Our target was a reverse transcriptase zinc-binding domain-containing protein from Solanum, or possibly one domain of it. The site was a largely helical surface of aromatic and aliphatic side chains, with several arginines among them.

The target sequence: MRKRSLRRLATIERMQKFGINIPPDCAFCGQYTETFNHLFFECRETSNIWSRVLHWMGFRRQIMNWGTEVQQMSLLARSRGGLAEITSCVFAMVVYMVWQARNYIRFQRCPFHSEVLIKDMVLHLHIRGRDIATWKAILDKLADYPV

The starting design, a 65-residue minibinder with two helices: SEEKRRRYQEAFLYEAEEIAENYEELEAAVAAGYSRGEIEAMFQRFDKSLRRALERLLDIAAELR

The predicted pose of the binder on its target:
Amino acid sequence: MRKRSLRRLATIERMQKFGINIPPDCAFCGQYTETFNHLFFECRETSNIWSRVLHWMGFRRQIMNWGTEVQQMSLLARSRGGLAEITSCVFAMVVYMVWQARNYIRFQRCPFHSEVLIKDMVLHLHIRGRDIATWKAILDKLADYPV
Amino acid sequence: SEEKRRRYQEAFLYEAEEIAENYEELEAAVAAGYSRGEIEAMFQRFDKSLRRALERLLDIAAELR
Repeated sequence: MRKRSLRRLATIERMQKFGINIPPDCAFCGQYTETFNHLFFECRETSNIWSRVLHWMGFRRQIMNWGTEVQQMSLLARSRGGLAEITSCVFAMVVYMVWQARNYIRFQRCPFHSEVLIKDMVLHLHIRGRDIATWKAILDKLADYPV
Repeated sequence: SEEKRRRYQEAFLYEAEEIAENYEELEAAVAAGYSRGEIEAMFQRFDKSLRRALERLLDIAAELR
């Protein structure tokens, strides 16, 4: 039997089956109620993902909360230089991929592997950046993957 | 160009605020006891808004080059 599209069908079935009893515990850490601010990026697990990606991009700073991270990325968006532009777009990619991972954990009972998420992000970044010459040159100088 | 960087920053801040507000609306609807069908519809809209925000930002970034 071929599996149905896991993203949509499993999401619907899991929401109906469990009843969306909000606020649920965080899918990543299991220690705090899921809220927007916890998911992005007060949670130790999600903040670690973003921190590793930032370190890979050459930025060393403590991860705070949504408002702070958004402010930092908006300032980078105004900076000259391809790395600053790439990093602000990478933030948006990380947000979406964290959301996808949260849904896979809750509704498809897929185990979470931060290494897989980060490798998928790096792959997508290279695919999107190959059509942008200044991005490609910068991405080619980065380490293969965040550590 | 400076104009495109400003356009990207404006779009980035707008999308960031919209995403947070949309999630908070979903949280409030659950707390208020909305039906499971209503919550599911709001969840699907939030997922789509995230995808659209990412694609919009990437499209603007590509136009800078």

All structures and effects on binding here came from prediction, and none from laboratory measurement. Each mutant was built from, and compared with, the best design so far, which I'll call the reference. Swapped residues belong to the binder, and their contact partners to the target.

## Tyr8 and Leu13

We began in the first helix with Tyr8 to Leu and Leu13 to Phe. Tyr8 had rested against the target's Ala77, Ser88 and Cys89, and Leu13 against Ser74. Predicted binding was severely impaired. No reliable pose emerged, and the two swaps' effects could not be separated.

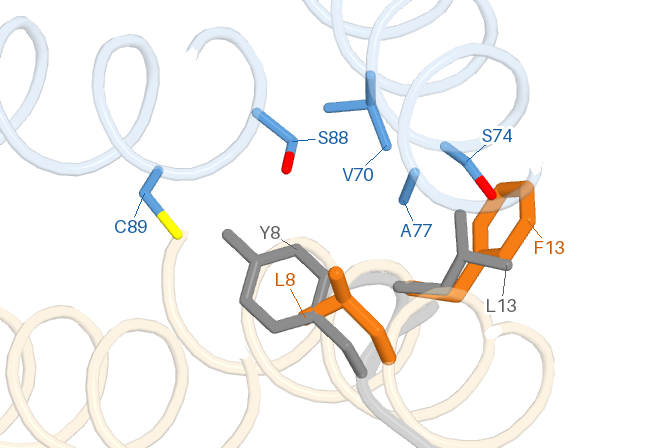
Tyr8 to Leu and Leu13 to Phe near Ser74, Ala77 and Ser88, with old side chains gray, new ones orange and target residues blue. The close-ups each come from a single predicted structure, whose polar contacts are dashed; the text counts only contacts that most of the models share.

## Asp47

In the second helix, Asp47 to Ile replaced a hydrogen-bond partner of Trp99. This swap sharply weakened computed affinity, leaving the binder's placement uncertain. Isoleucine's side chain cannot accept a hydrogen bond, which may explain the loss.

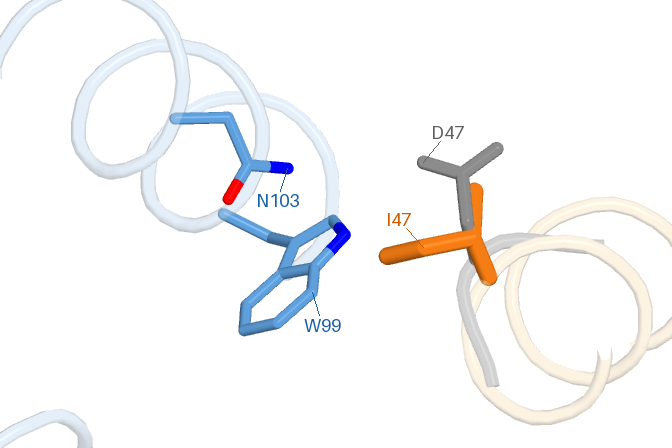
Asp47 to Ile, overlaid on the earlier pose beside target Trp99 and Asn103.

## Tyr23 and Glu27

Next came Tyr23 to Val with Glu27 to Asp. Tyr23 had hydrogen-bonded to Glu34 and nestled against Glu34, Thr35, Phe36 and Trp99, while Glu27 only grazed that patch. For this mutant, modelled binding deteriorated greatly, with no dependable pose. I suspected the missing ring, though both swaps could have contributed.

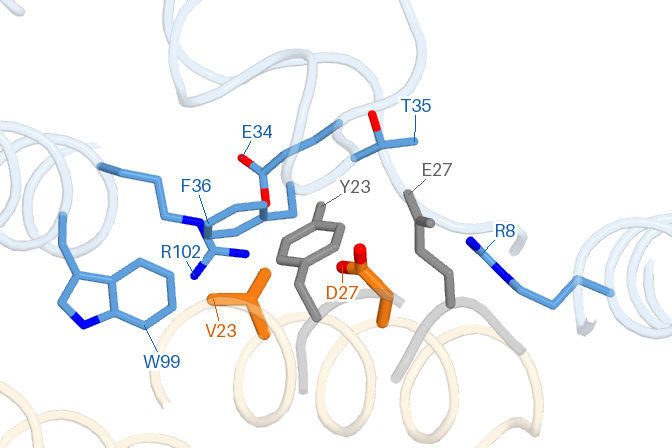
Tyr23 to Val and Glu27 to Asp near target Glu34, Phe36 and Trp99.

## Gln9

Gln9 to Leu removed an amide that hydrogen-bonded to Arg78 and the backbone of Ser74. The predicted grip loosened markedly. Leucine touched Ser74 and Ala77, but the binder shifted and its Glu2 lost a salt bridge to Arg78. Nonpolar contact apparently could not replace those polar anchors.

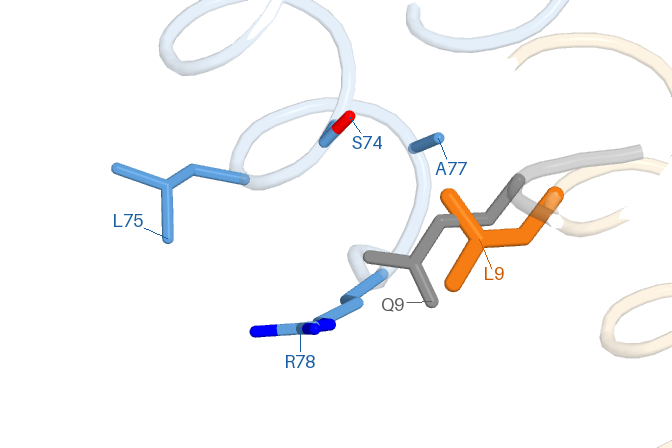
Gln9 to Leu beside target Ser74, Ala77 and Arg78.

## Tyr23 alone

Tyr23 to Arg put a flexible, charged chain where the ring had met Glu34, Thr35, Phe36 and Trp99. The mutant showed greatly reduced binding in the prediction and could not be placed reliably. Like the valine mutant, it suggested that this patch suited an aromatic ring.

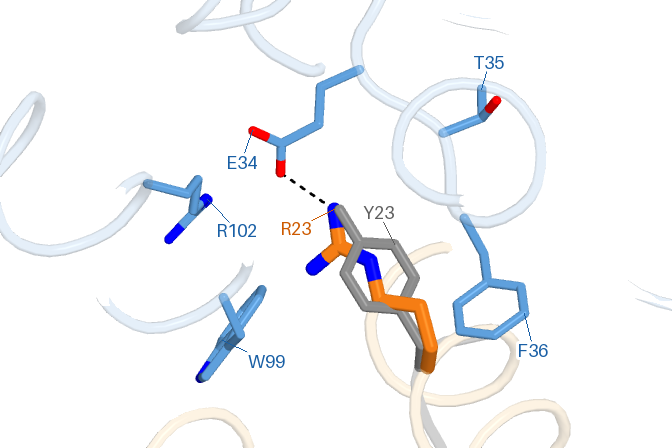
Tyr23 to Arg among target Glu34, Phe36, Trp99 and Arg102.

## Phe43

Phe43 to Met altered a residue lying against Trp99, Asn103 and Phe107. Predicted binding improved, and this mutant became the reference. Methionine kept Trp99 and Phe107, while the binder's Arg5 gained a hydrogen bond to the backbone of Arg78. Perhaps a pliable chain fitted those rings more comfortably.

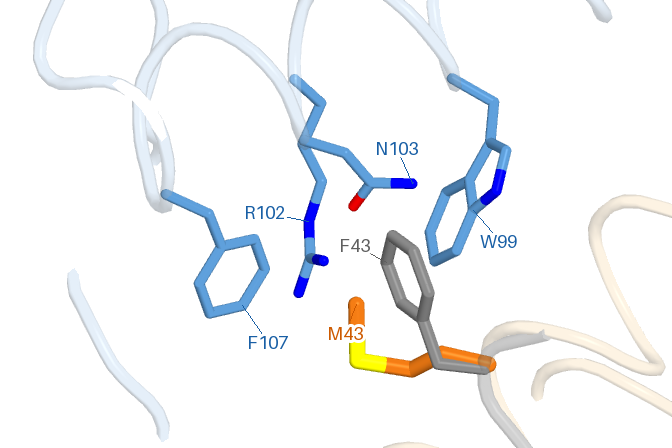
Phe43 to Met near target Trp99 and Phe107, with the old binder overlaid on the new pose.

## Gly33

In the binder's connecting loop, Gly33 to Phe added bulk where there had been no lasting contact. The swap weakened predicted affinity substantially. The ring merely brushed Ile20 and Asn21, the pose moved, and the binder's Glu55 lost its salt bridge to Arg128. The turn may have needed glycine's backbone freedom.

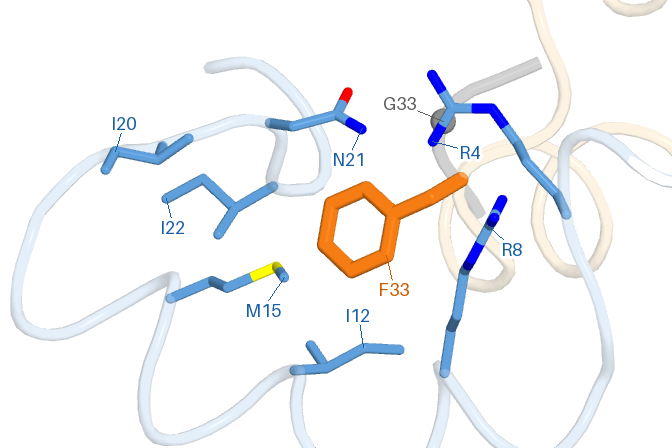
Gly33 to Phe near target Met15, Ile20 and Asn21.

## Asn22 and Arg51

Asn22 to Lys was paired with Arg51 to Gln. Asn22 had no regular partner, and Arg51 leaned on Tyr96. Computed binding persisted essentially unchanged, so the reference stayed. Lysine remained unengaged, while glutamine kept the Tyr96 contact and added a hydrogen bond, with no evident net benefit.

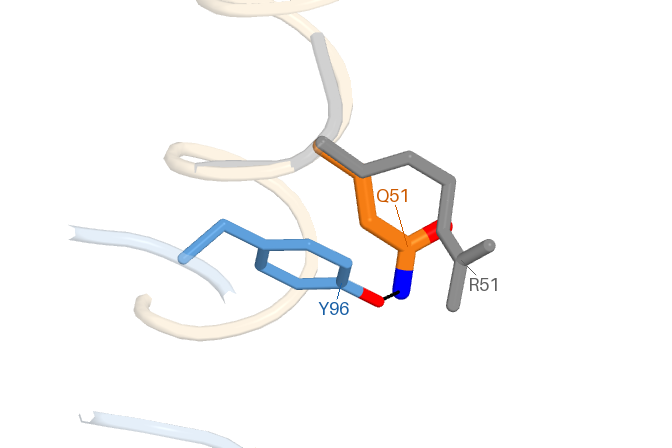
Arg51 to Gln beside target Tyr96.

## Leu26 and Leu54

Leu26 to Arg and Leu54 to Gly changed residues touching Trp99 and Met93, respectively. The modelled grip loosened drastically. Arginine still reached Trp99 but sat near the target's Arg102, and glycine scarcely met Ala92. Charge repulsion, lost packing and a less stable helix were all plausible causes.

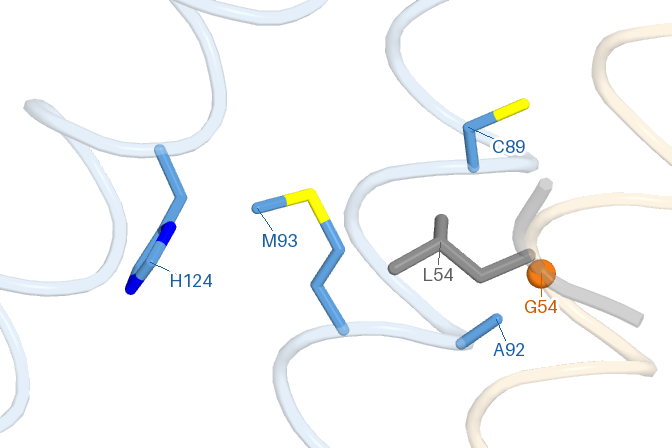
Leu54 to Gly near target Ala92 and Met93.

## Ile19 and Ala61

Ile19 to Val trimmed a residue against Phe36 and Trp66, while Ala61 to Val enlarged one against Trp135. This mutant showed improved predicted binding and became the reference. Val19 kept its partners, and in a shifted pose Val61 met Ala77 and Glu85. Hydrogen bonds formed from the binder's Ala16 backbone to Trp66 and from its Tyr23 to Arg102. That reseating may explain the gain, which I could not assign to either swap.

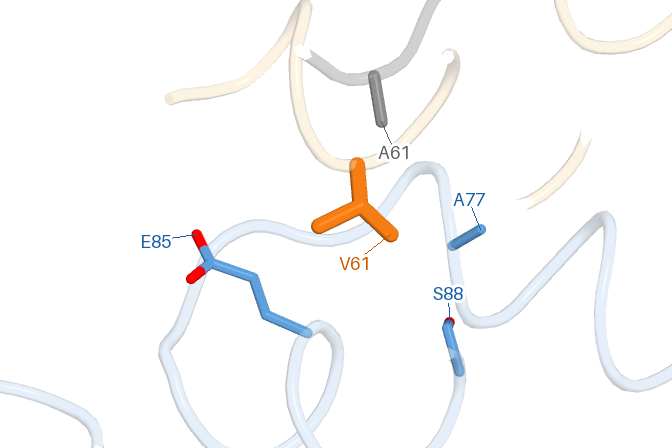
Ala61 to Val near target Ala77 and Glu85, with the old binder overlaid on the new pose.

## Gly33 revisited

Gly33 to Ile returned to the loop, where glycine now lightly touched Asn21. Computed binding was badly impaired, and no trustworthy pose appeared. As with phenylalanine, the turn seemed intolerant of bulk.

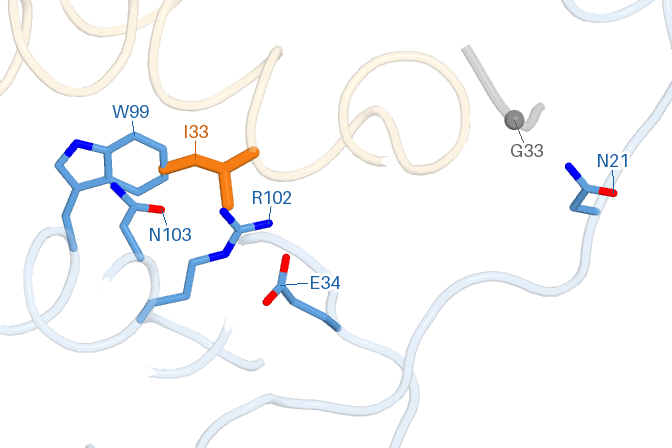
Gly33 to Ile, overlaid on the earlier pose with target Asn21, Trp99 and Arg102.

## Arg51 and Arg65

Arg51 to Gln reappeared with Arg65 to Asn. Arg51 had lain against Tyr96, and the terminal Arg65 had skimmed Glu85 and Ile132. The pair weakened predicted affinity. Neither replacement held a contact, and the binder's Tyr23 lost its bond to Arg102. Gln51 had been tolerated earlier, but in another pose, so I could not simply blame Asn65.

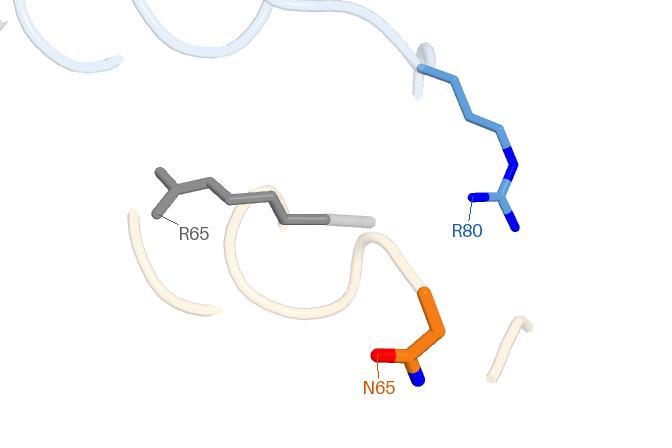
Arg65 to Asn near target Arg80, with the old binder overlaid on the new pose.

## Ala29

Late in the first helix, Ala29 to Asn changed a residue just within reach of Met15. Modelled binding deteriorated steeply. Asparagine found no partner, the pose shifted, and the binder's Ala16 and Tyr23 lost their bonds to Trp66 and Arg102. Asparagine's lower helix propensity may have contributed.

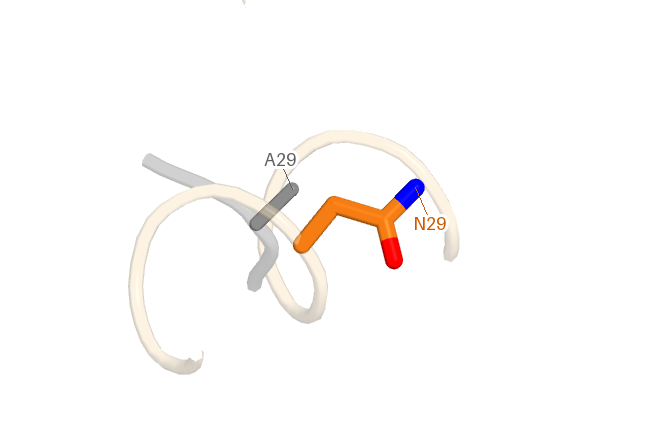
Ala29 to Asn, with the old binder overlaid on the new pose and no target residue close enough to draw.

## Arg36

Early in the second helix, Arg36 to Tyr replaced a side chain resting on Phe107. The predicted grip neither tightened nor loosened appreciably, and the swap was not kept. Tyrosine made no lasting contact, so the arginine's packing probably mattered little. The bond from binder Tyr23 to Arg102 also vanished, suggesting it was dispensable.

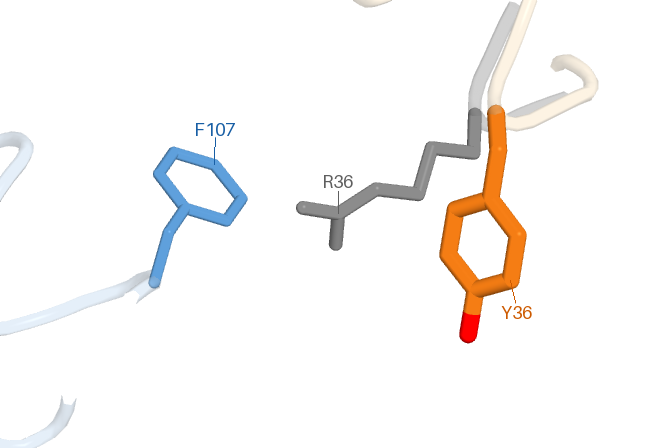
Arg36 to Tyr beside target Phe107.

## Tyr34

Tyr34 to Phe took the hydroxyl from a loop residue that hydrogen-bonded to Arg14 and lay against it and Met15. The mutant showed roughly unchanged computed binding and was not carried forward. The ring kept both neighbours and added Phe18, perhaps offsetting the lost bond.

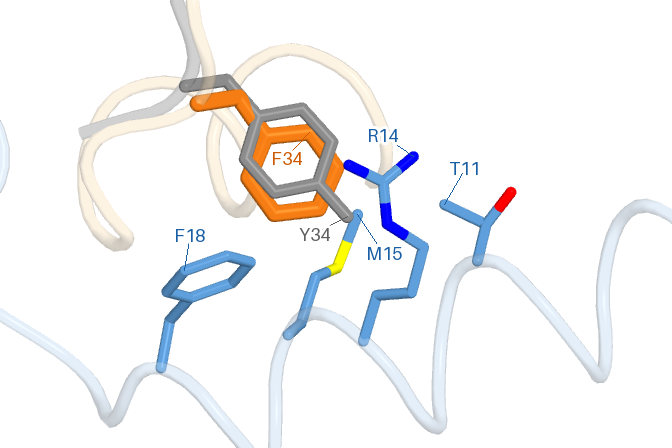
Tyr34 to Phe among target Arg14, Met15 and Phe18.

## Tyr8 and Arg36

Tyr8 to Lys accompanied Arg36 to Tyr. By now Tyr8 had no stable partner, while Arg36 touched Phe107. Predicted binding was preserved, and the reference stood. Lysine stayed unengaged and the new tyrosine only grazed Phe107, so neither position seemed critical in this pose.

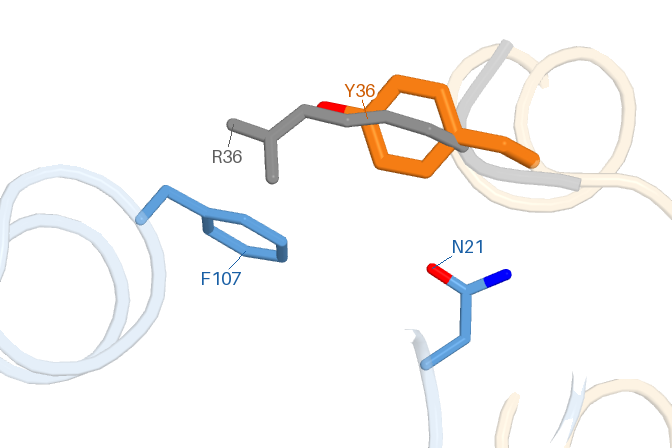
Arg36 to Tyr near target Asn21 and Phe107.

## Asn22 alone

Asn22 to Lys changed a residue that now hydrogen-bonded to the target's Arg8. The swap left expected affinity about where it was and was not adopted. Lysine held no contact, suggesting that the bond had contributed little.

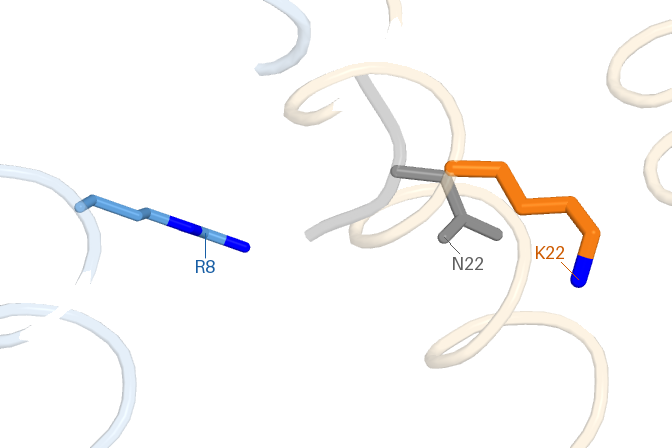
Asn22 to Lys beside target Arg8.

## What the predictions favored

The best design carried Phe43 to Met, Ile19 to Val and Ala61 to Val. It was predicted to bind far better than the start, with a confidently modelled interface.

Its sequence: SEEKRRRYQEAFLYEAEEVAENYEELEAAVAAGYSRGEIEAMMQRFDKSLRRALERLLDIVAELR

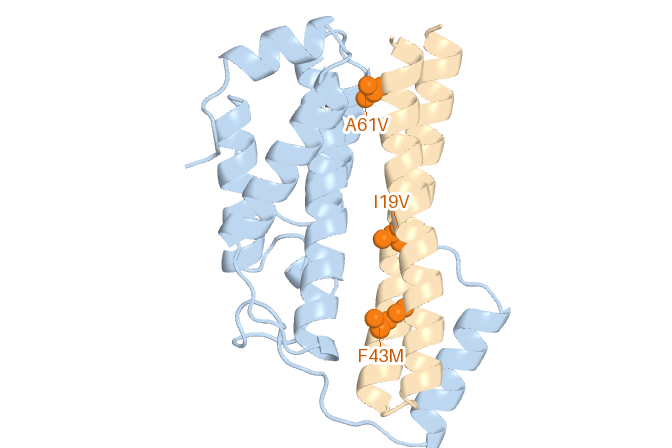
The final complex, with the target pale blue, the binder pale orange and the changed side chains as orange spheres.

So what did this target want? The predictions favored a hydrophobic core with well-placed polar anchors. On the binder, that meant aromatic Tyr23 against Phe36 and Trp99, flexible Met43 against Trp99 and Phe107, and hydrogen-bonding side chains at Asp47, for Tyr96 and Trp99, and at Gln9, for Arg78. Compact valines at 19 and 61 were favored as a pair. The binder's Phe12, Phe46, Leu50, Leu54 and Leu57 extended the nonpolar face, though none was tested alone.

Binder positions 22 and 36 tolerated the swaps tried, as did position 8 in the later pose, and position 34 could spare its hydroxyl. The predictions argued against bulk at Gly33, asparagine at Ala29, removing the ring at 23, and hydrophobic replacements for Gln9 or Asp47. They also disfavored combining a positive charge at 26, near the target's Arg102, with glycine at 54.